# Mutating a minibinder against an Actinomycetes carrier domain-containing protein

The target was a carrier domain-containing protein from Actinomycetes.

Target sequence: MPQHDTRPEPDHQRVEDTVLDLLAEILYVERDTVRSDTEFTAQGLDSILAVEYLAQVHEALGVKVTLEELHDLGTPGALAARVRQAPAGTGAGHGPHREGREGAV

Starting binder: SPYYINYLQAFAEGNFPLVPDEELLEEMEEDMEYIKQEIRELEKELPPGHPAIKRAKRKLRILKRMYEEAKAALA

Predicted starting complex, target first:
Amino acid sequence: MPQHDTRPEPDHQRVEDTVLDLLAEILYVERDTVRSDTEFTAQGLDSILAVEYLAQVHEALGVKVTLEELHDLGTPGALAARVRQAPAGTGAGHGPHREGREGAV
Amino acid sequence: SPYYINYLQAFAEGNFPLVPDEELLEEMEEDMEYIKQEIRELEKELPPGHPAIKRAKRKLRILKRMYEEAKAALA
């Protein structure tokens, strides 16, 4: 069964799932107790924990989000939306464009 | 305080542009003492391994690392 063919493509659900998975791990809670529509601080994420949380978001999703941005976003759902809208790879270097890739390969 | 938030931000990004001062170190020391007290209180009330205790211990570990780096940068 070719299950692997459906996993390489990120989508809206995948980004939100990753944001919530990382939050649950940082907070040491079960995945189903974290909520996308509840404030980070109400779920137990303070600025100190957020240091590691945002580093993990950057590692997994390629987007640097500042503590000030996280405070302004307020919720995991807003963070997921911010991640989807960000130019890919603040560590990868190139801005996204609709033209796709140049002819590599 | 704005210095503390800015230092947390720089640490999260892996950038170390900020020169810590004695007031920043004092704020970190106060937060570490507060977290240590929080852990003691939680351990009286909650079973070992409770998520709240784990979170507080994680915060203490993060802040200790940041504090040692800030001390080294100030020295």

All structures and binding effects here are a model's predictions, not measurements.

## Helix 3 at the target's Y28

Step 1 made K54→Y/R58→M in the binder. K54 had rested on the target's Y28, while R58 had salt-bridged target E25 and E52, hydrogen-bonded to Y28 and packed against I26, Y28 and L49. The predicted verdict was impaired binding, so the starting design remained the template. Y54 still met target Y28, but M58 kept only L49. Binder R65 picked up target E52, which apparently could not make up for the arginine's lost network.

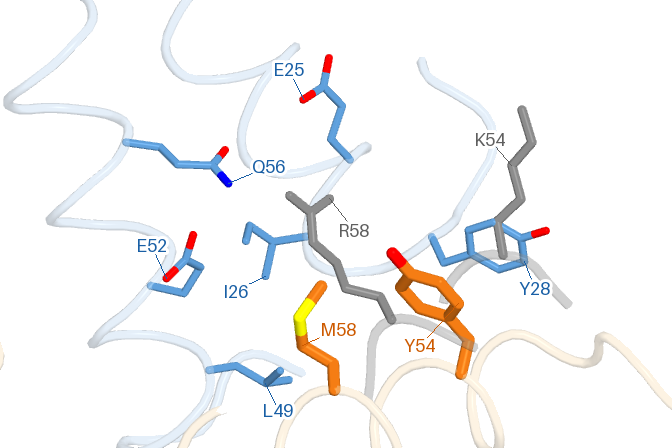
R58→M and K54→Y (old side chains gray, new ones orange) near target E25, Y28, L49 and E52 (blue). Throughout, dashed lines are the polar contacts of just the one model drawn; the text follows the consensus of the predictions, so the two can differ.

## Helix 1 along the target's V51 and L67

Step 2 was N6→S/Q9→E, in helix 1. N6 had no stable contact with the target, and Q9 lay against its L67. The variant was predicted to bind about as tightly as the template, which stayed. S6 made no contact either, and E9, similar in shape to glutamine, kept the packing. Binder R61 gained a salt bridge to target E52 while binder R58 lost its bridge to E25.

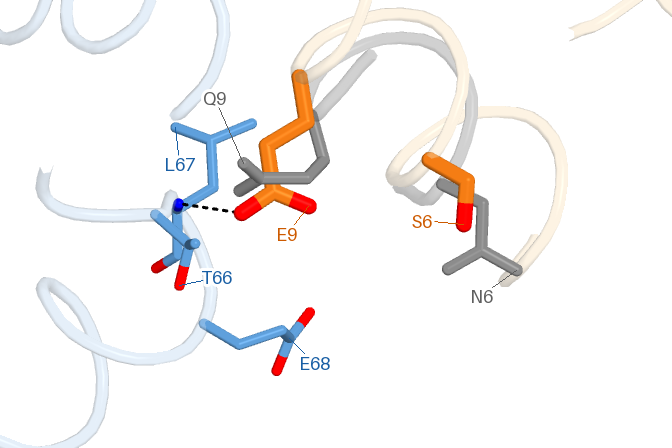
Q9→E and N6→S with target T66, L67 and E68.

Step 3 tried Q9→E/E13→N. Besides Q9's contact with target L67, this involved E13, which had a backbone hydrogen bond with target K64. Predicted binding was on par with the template, and neither mutation was kept. E9 added packing and a hydrogen bond to target T66, but N13 only grazed K64, and binder F11 left target V51. The gains and losses may have cancelled.

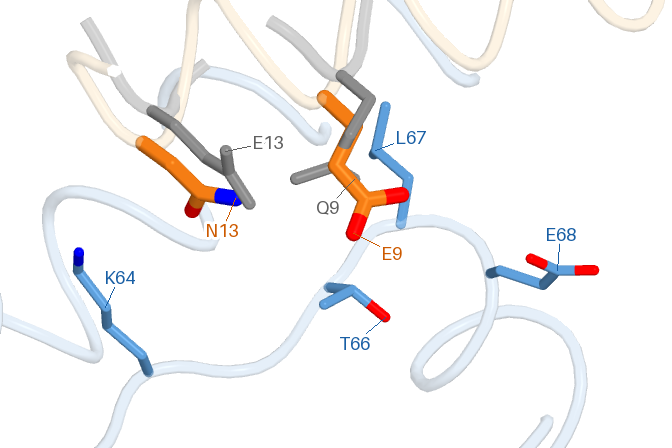
Q9→E and E13→N beside target K64, T66 and L67.

Step 4 introduced F11→Q/M66→Y. F11 had packed against target V51, and M66, in helix 3, had no lasting target contact. The pair likely won on binding and became the new template. Q11 made no stable contact and Y66 merely brushed V51. Binder I5 settled onto target S47, while binder E13 lost its backbone bond to K64. These contacts hardly explained the gain, and neither mutation could be credited alone.

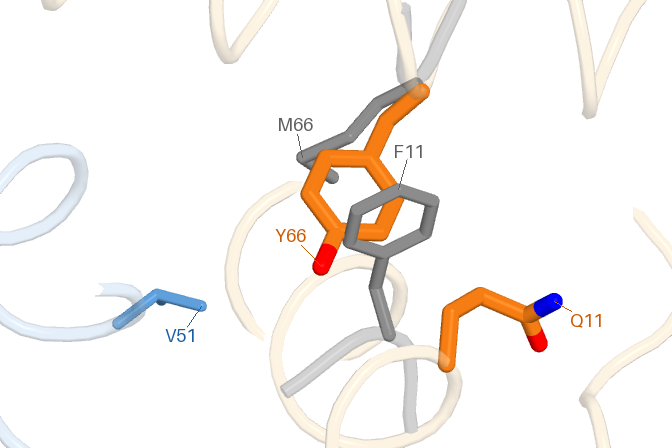
F11→Q and M66→Y near target V51, with the old binder superimposed on the new pose.

## Helix 3 along the target's I26 to V29

Step 5 was P51→L/R55→V. P51 had sat on target Y28, and R55 had hydrogen-bonded to the backbone of target L27 while packing on L27 and L49. The variant underperformed the template in predicted binding and was dropped. L51 hardly reached Y28, and V55 touched L27 and Y28 without the hydrogen bond. Valine is short and has no side-chain donor, a plausible cause of the loss.

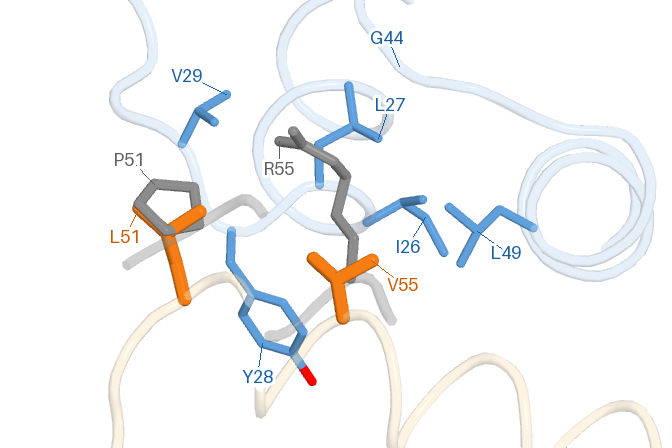
R55→V and P51→L against target L27, Y28, V29 and L49.

Step 6 combined E13→V/R58→Y. In this template E13 only skimmed target K64 and T66, whereas R58 packed on target I26, Y28 and L49, hydrogen-bonded to Y28 and salt-bridged E52. The complex was likely looser, so the template stood. V13 made a backbone bond with K64. Y58 packed on I26, Y28 and E52 and hydrogen-bonded to E52 and Q56, but both it and binder R55 were off L49. Neutral hydrogen bonds probably substituted poorly for a charge pair plus that packing.

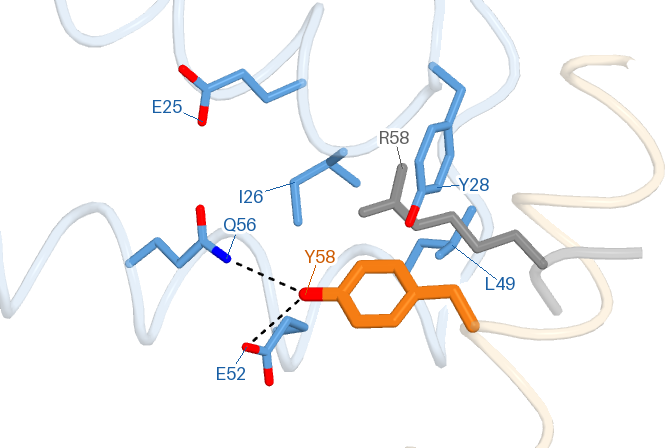
R58→Y among target I26, Y28, L49, E52 and Q56.

## Helix 1 and the target's helical face

Step 7 tested A12→Y/F16→H. A12 had lightly touched target V51, and F16, in the following loop, had no regular target contact. The prediction was essentially no change, and the template was retained. H16 stayed clear of the target. Y12 packed on target L54, A55 and K64 and hydrogen-bonded to the backbones of L54 and V65, and binder E13 regained its backbone bond with K64. Why this brought no benefit was unclear.

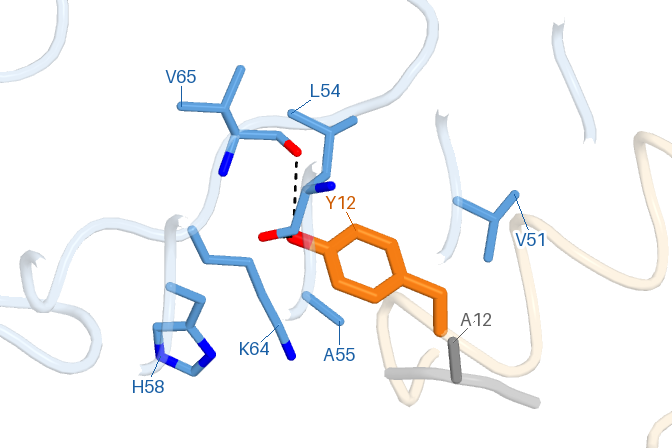
A12→Y near target V51, L54, A55, K64 and V65.

Step 8 was L8→F/L63→Q. L8 had packed on target V51, while L63, in helix 3, had no consistent target contact. This variant was predicted to bind far less tightly and was discarded. F8 lost V51, Q63 just grazed target I48, and binder I5 came off target S47. The ring may have fitted poorly where leucine had sat, or the polar glutamine may have loosened the binder's own core.

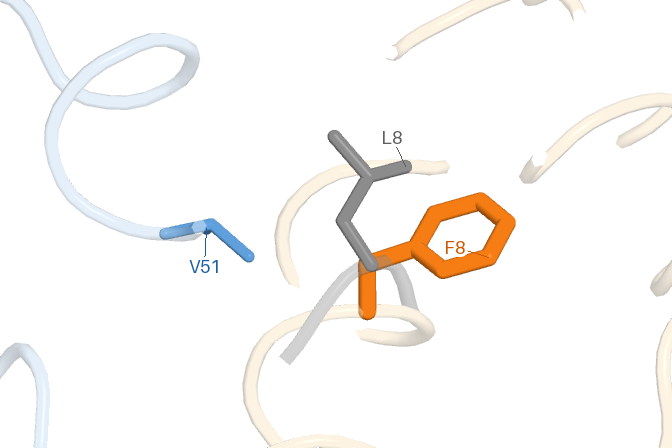
L8→F beside target V51.

Step 9 made Q9→E/E26→R. Q9 had been packing on target T66 and L67 and hydrogen-bonding to the L67 backbone, and E26, in helix 2, had no stable target contact. The pair presumably made the binder superior, and it became the template. E9 kept both interactions with L67, R26 stayed off the target, and binder I5 gained target I48. Since Q9→E had appeared in ties before, R26 might have helped by adding positive charge opposite an acidic target, but nothing isolated it.

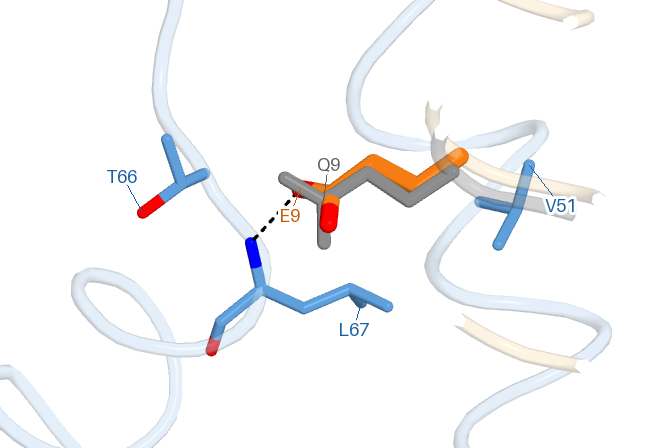
Q9→E with target V51, T66 and L67.

## Helix 3 along the target's D46 to L49 and L27

Step 10 tried L63→S/R65→T. L63 now grazed target I48, and R65 had no persistent target contact. The pair likely lost on binding and was not kept. S63 still grazed I48 and T65 made no contact, though binder I5 lost I48. The contacts explained little. Serine and threonine favor helices less than leucine and arginine, so helix 3 may have been destabilized.

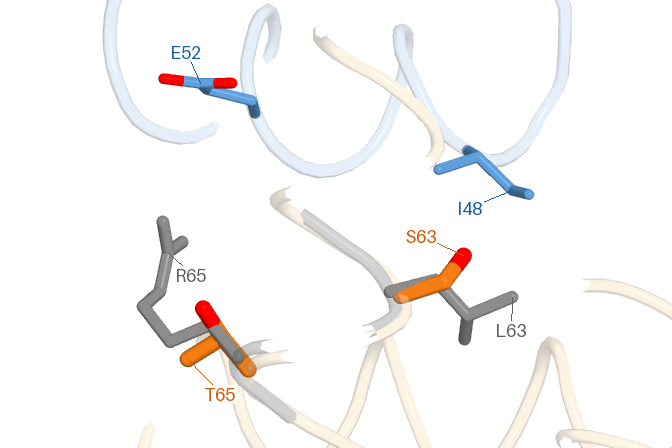
R65→T and L63→S near target I48 and E52.

Step 11 was K54→W/K59→L. K54 had leaned on target Y28, and K59 had salt-bridged target D46 while lying along D46, I48 and L49. In predicted binding the variant fell far short of the template, which stayed. The model could not place it reliably, so there were no new contacts to read. Losing the charge pair with D46 was a plausible cause, although the bulky tryptophan could also have interfered.

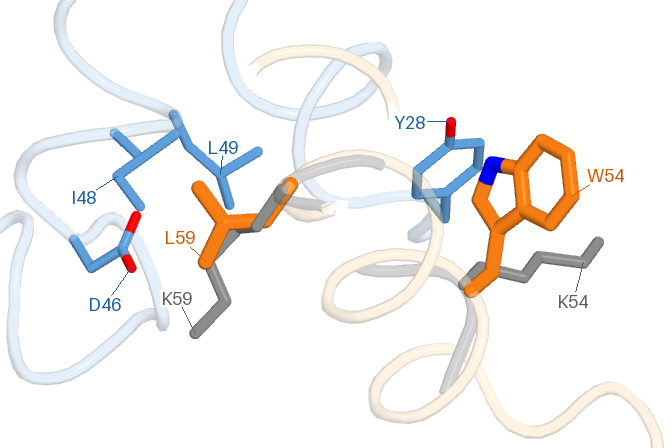
K59→L and K54→W, superimposed on the template's pose, with target Y28, D46, I48 and L49.

Step 12 paired R55→M/K59→Y, replacing both the arginine bonded to the target's L27 backbone and the lysine paired with its D46. The complex was likely much looser, and the variant was dropped. M55 still packed on target L27 and L49, and Y59 kept the lysine's packing and hydrogen-bonded to D46. However, the pose shifted: binder L8 left target V51, P51 left Y28, and E9 lost its bond to L67. The original polar links probably held the binder in register in a way that packing could not.

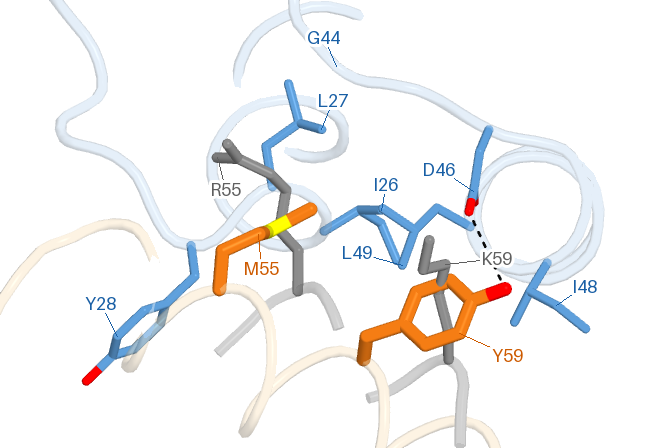
R55→M and K59→Y against target L27, D46, I48 and L49.

## The rims at the target's K64 and V29

Step 13 introduced E13→N/P51→K. E13 had rested against target K64, and P51 against target Y28 and V29. The predicted verdict was no real change, leaving the template in place. N13 only brushed K64, K51 skimmed target L27, Y28 and V29, and the pose moved. Both original contacts seemed fairly dispensable.

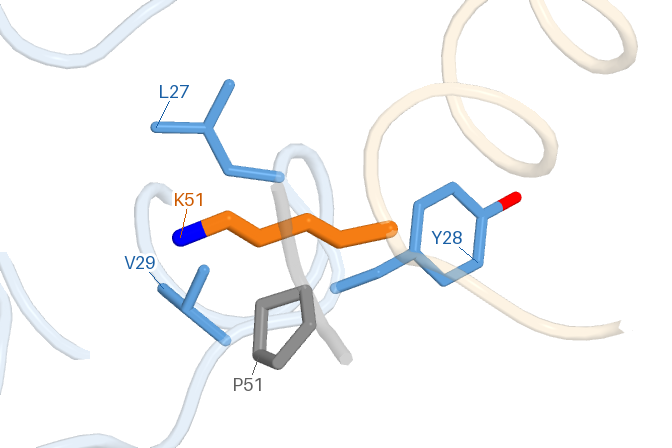
P51→K beside target L27, Y28 and V29.

Step 14 was K36→R/P51→K. K36, in helix 2, had no stable target contact, and P51 lay on target Y28 and V29. The variant was expected to bind about as tightly as the template and was not adopted. R36 preserved the charge and stayed off the target, K51 again made only glancing contacts, and binder I5 lost target I48 at no evident cost.

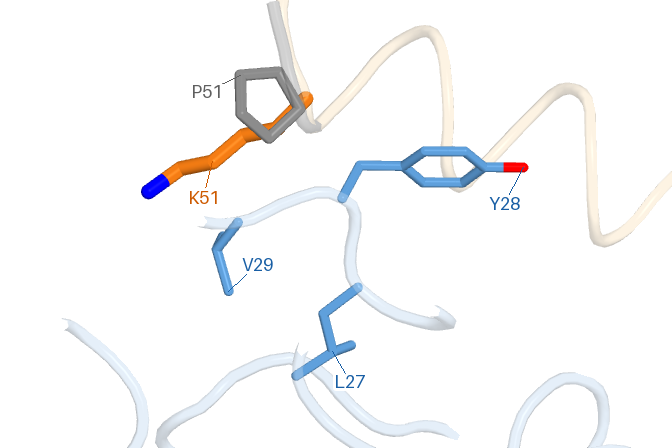
P51→K near target L27, Y28 and V29.

Step 15 combined N6→S/E13→N, changing a residue that sat clear of the target and one that touched its K64. This presumably left the binder on par with the template, which was kept. S6 made no contact, N13 grazed K64, and binder R58 gained a hydrogen bond to target Y28. Both mutated positions appeared to tolerate small polar side chains.

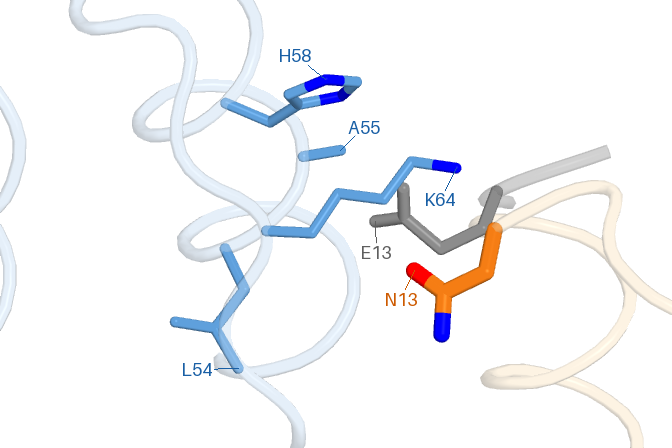
E13→N with target L54, A55, H58 and K64.

Step 16 tested N15→D/P51→K. N15, in the loop after helix 1, had no lasting target contact, while P51 packed on target Y28 and V29. The pair likely tied on binding, so the template stood. K51 again touched the target only lightly, and D15 formed a salt bridge with target K64. A bridge at the rim may be worth little, because water competes for both charges.

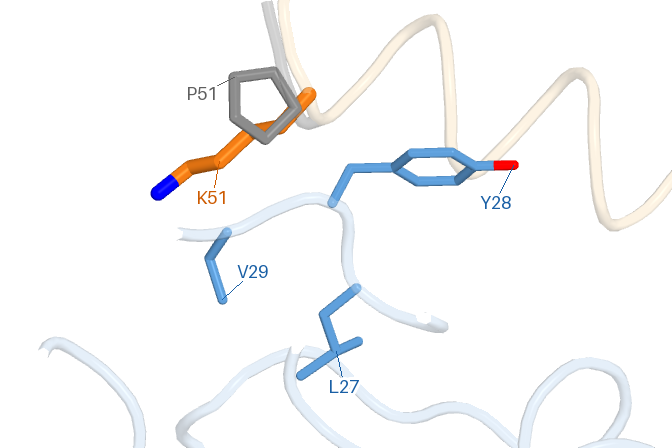
P51→K alongside target L27, Y28 and V29.

Step 17 was E13→Q/P51→M, altering the contacts with target K64 and with target Y28 and V29. The variant roughly matched the template in predicted binding and was not carried forward. Q13 made a backbone hydrogen bond with K64 and another bond to the backbone of target V65, while M51 skimmed L27, Y28 and V29. Such bonds may simply have replaced bonds to water.

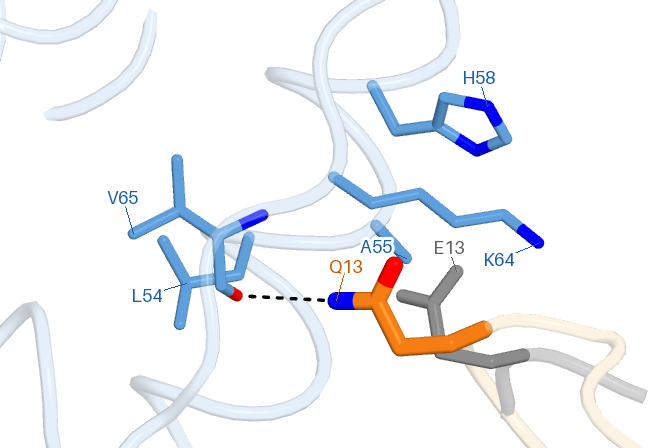
E13→Q near target H58, K64 and V65.

## The target's L27, Y28, V51 and E52

Step 18 made K54→V/R55→E. K54 had packed on target Y28, and R55 had lain on target L27 and L49, bonded to the L27 backbone. The complex was likely far looser, and the template stayed. No trustworthy binding pose emerged. Glutamate cannot donate a hydrogen bond to a backbone carbonyl, and the acidic target probably repelled it, though helix-disfavoring V54 may have contributed.

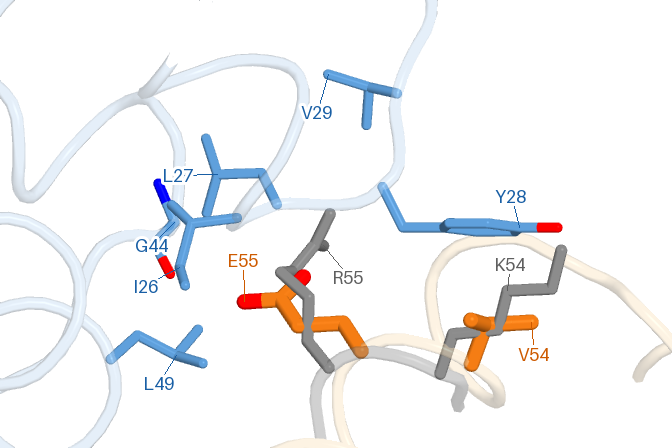
R55→E and K54→V with target I26, L27, Y28 and L49.

Step 19 was L8→T/R58→K. L8 had packed on target V51, and R58 had salt-bridged target E25 and E52 while lying over I26, Y28 and L49. The predicted verdict was severe impairment, so the variant was dropped. T8 scarcely reached V51, and K58 kept the packing but neither bridge, although binder Y66 gained a hydrogen bond to E52. Threonine was probably too small, and lysine's compact amine may have been unable to span the acids as arginine's broad tip did.

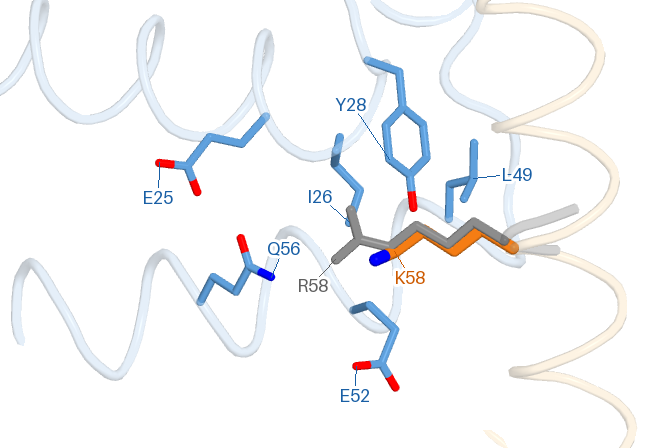
R58→K among target E25, I26, Y28, L49 and E52.

## What this target wants from a binder

The best design came from step 9 and carried Q9→E/F11→Q/E26→R/M66→Y. It was predicted to bind better than the start, with a confidently modelled interface.

Final binder: SPYYINYLEAQAEGNFPLVPDEELLREMEEDMEYIKQEIRELEKELPPGHPAIKRAKRKLRILKRYYEEAKAALA

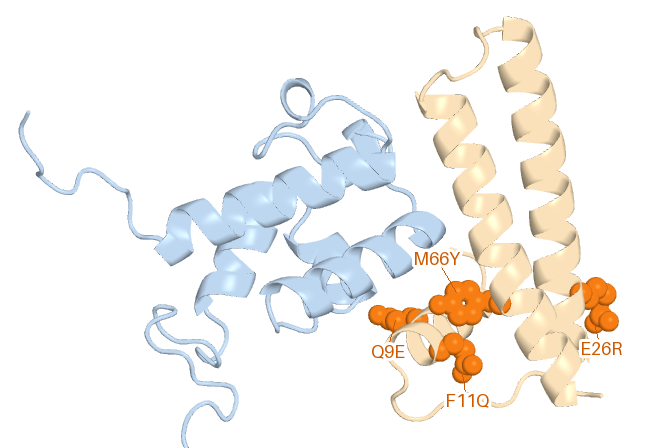
The final complex, with the target pale blue, the binder pale orange and the side chains that differ from the start as orange spheres.

The predictions favored long, basic side chains on binder helix 3, with stems covering the target's I26, L27, I48 and L49 and tips making polar bonds. That meant R55 for the target's L27 backbone, R58 for its E25 and E52, and K59 for its D46. Binder K54 and R61 flanked these at target Y28, and I62 covered I48. On helix 1, the models favored a medium aliphatic residue, L8, against target V51, with Y4 and I5 at target I48 and E9 at L67.

Binder positions 6, 12, 13, 15 and 51 tolerated changes, but extra contacts toward target K64 brought no predicted gain. The predictions argued against neutralizing or reversing the helix 3 charges, putting lysine at 58, replacing L8 with a ring or a small polar residue, and making L63 polar. Every mutation came with a partner, so these preferences remain inferences from pairs.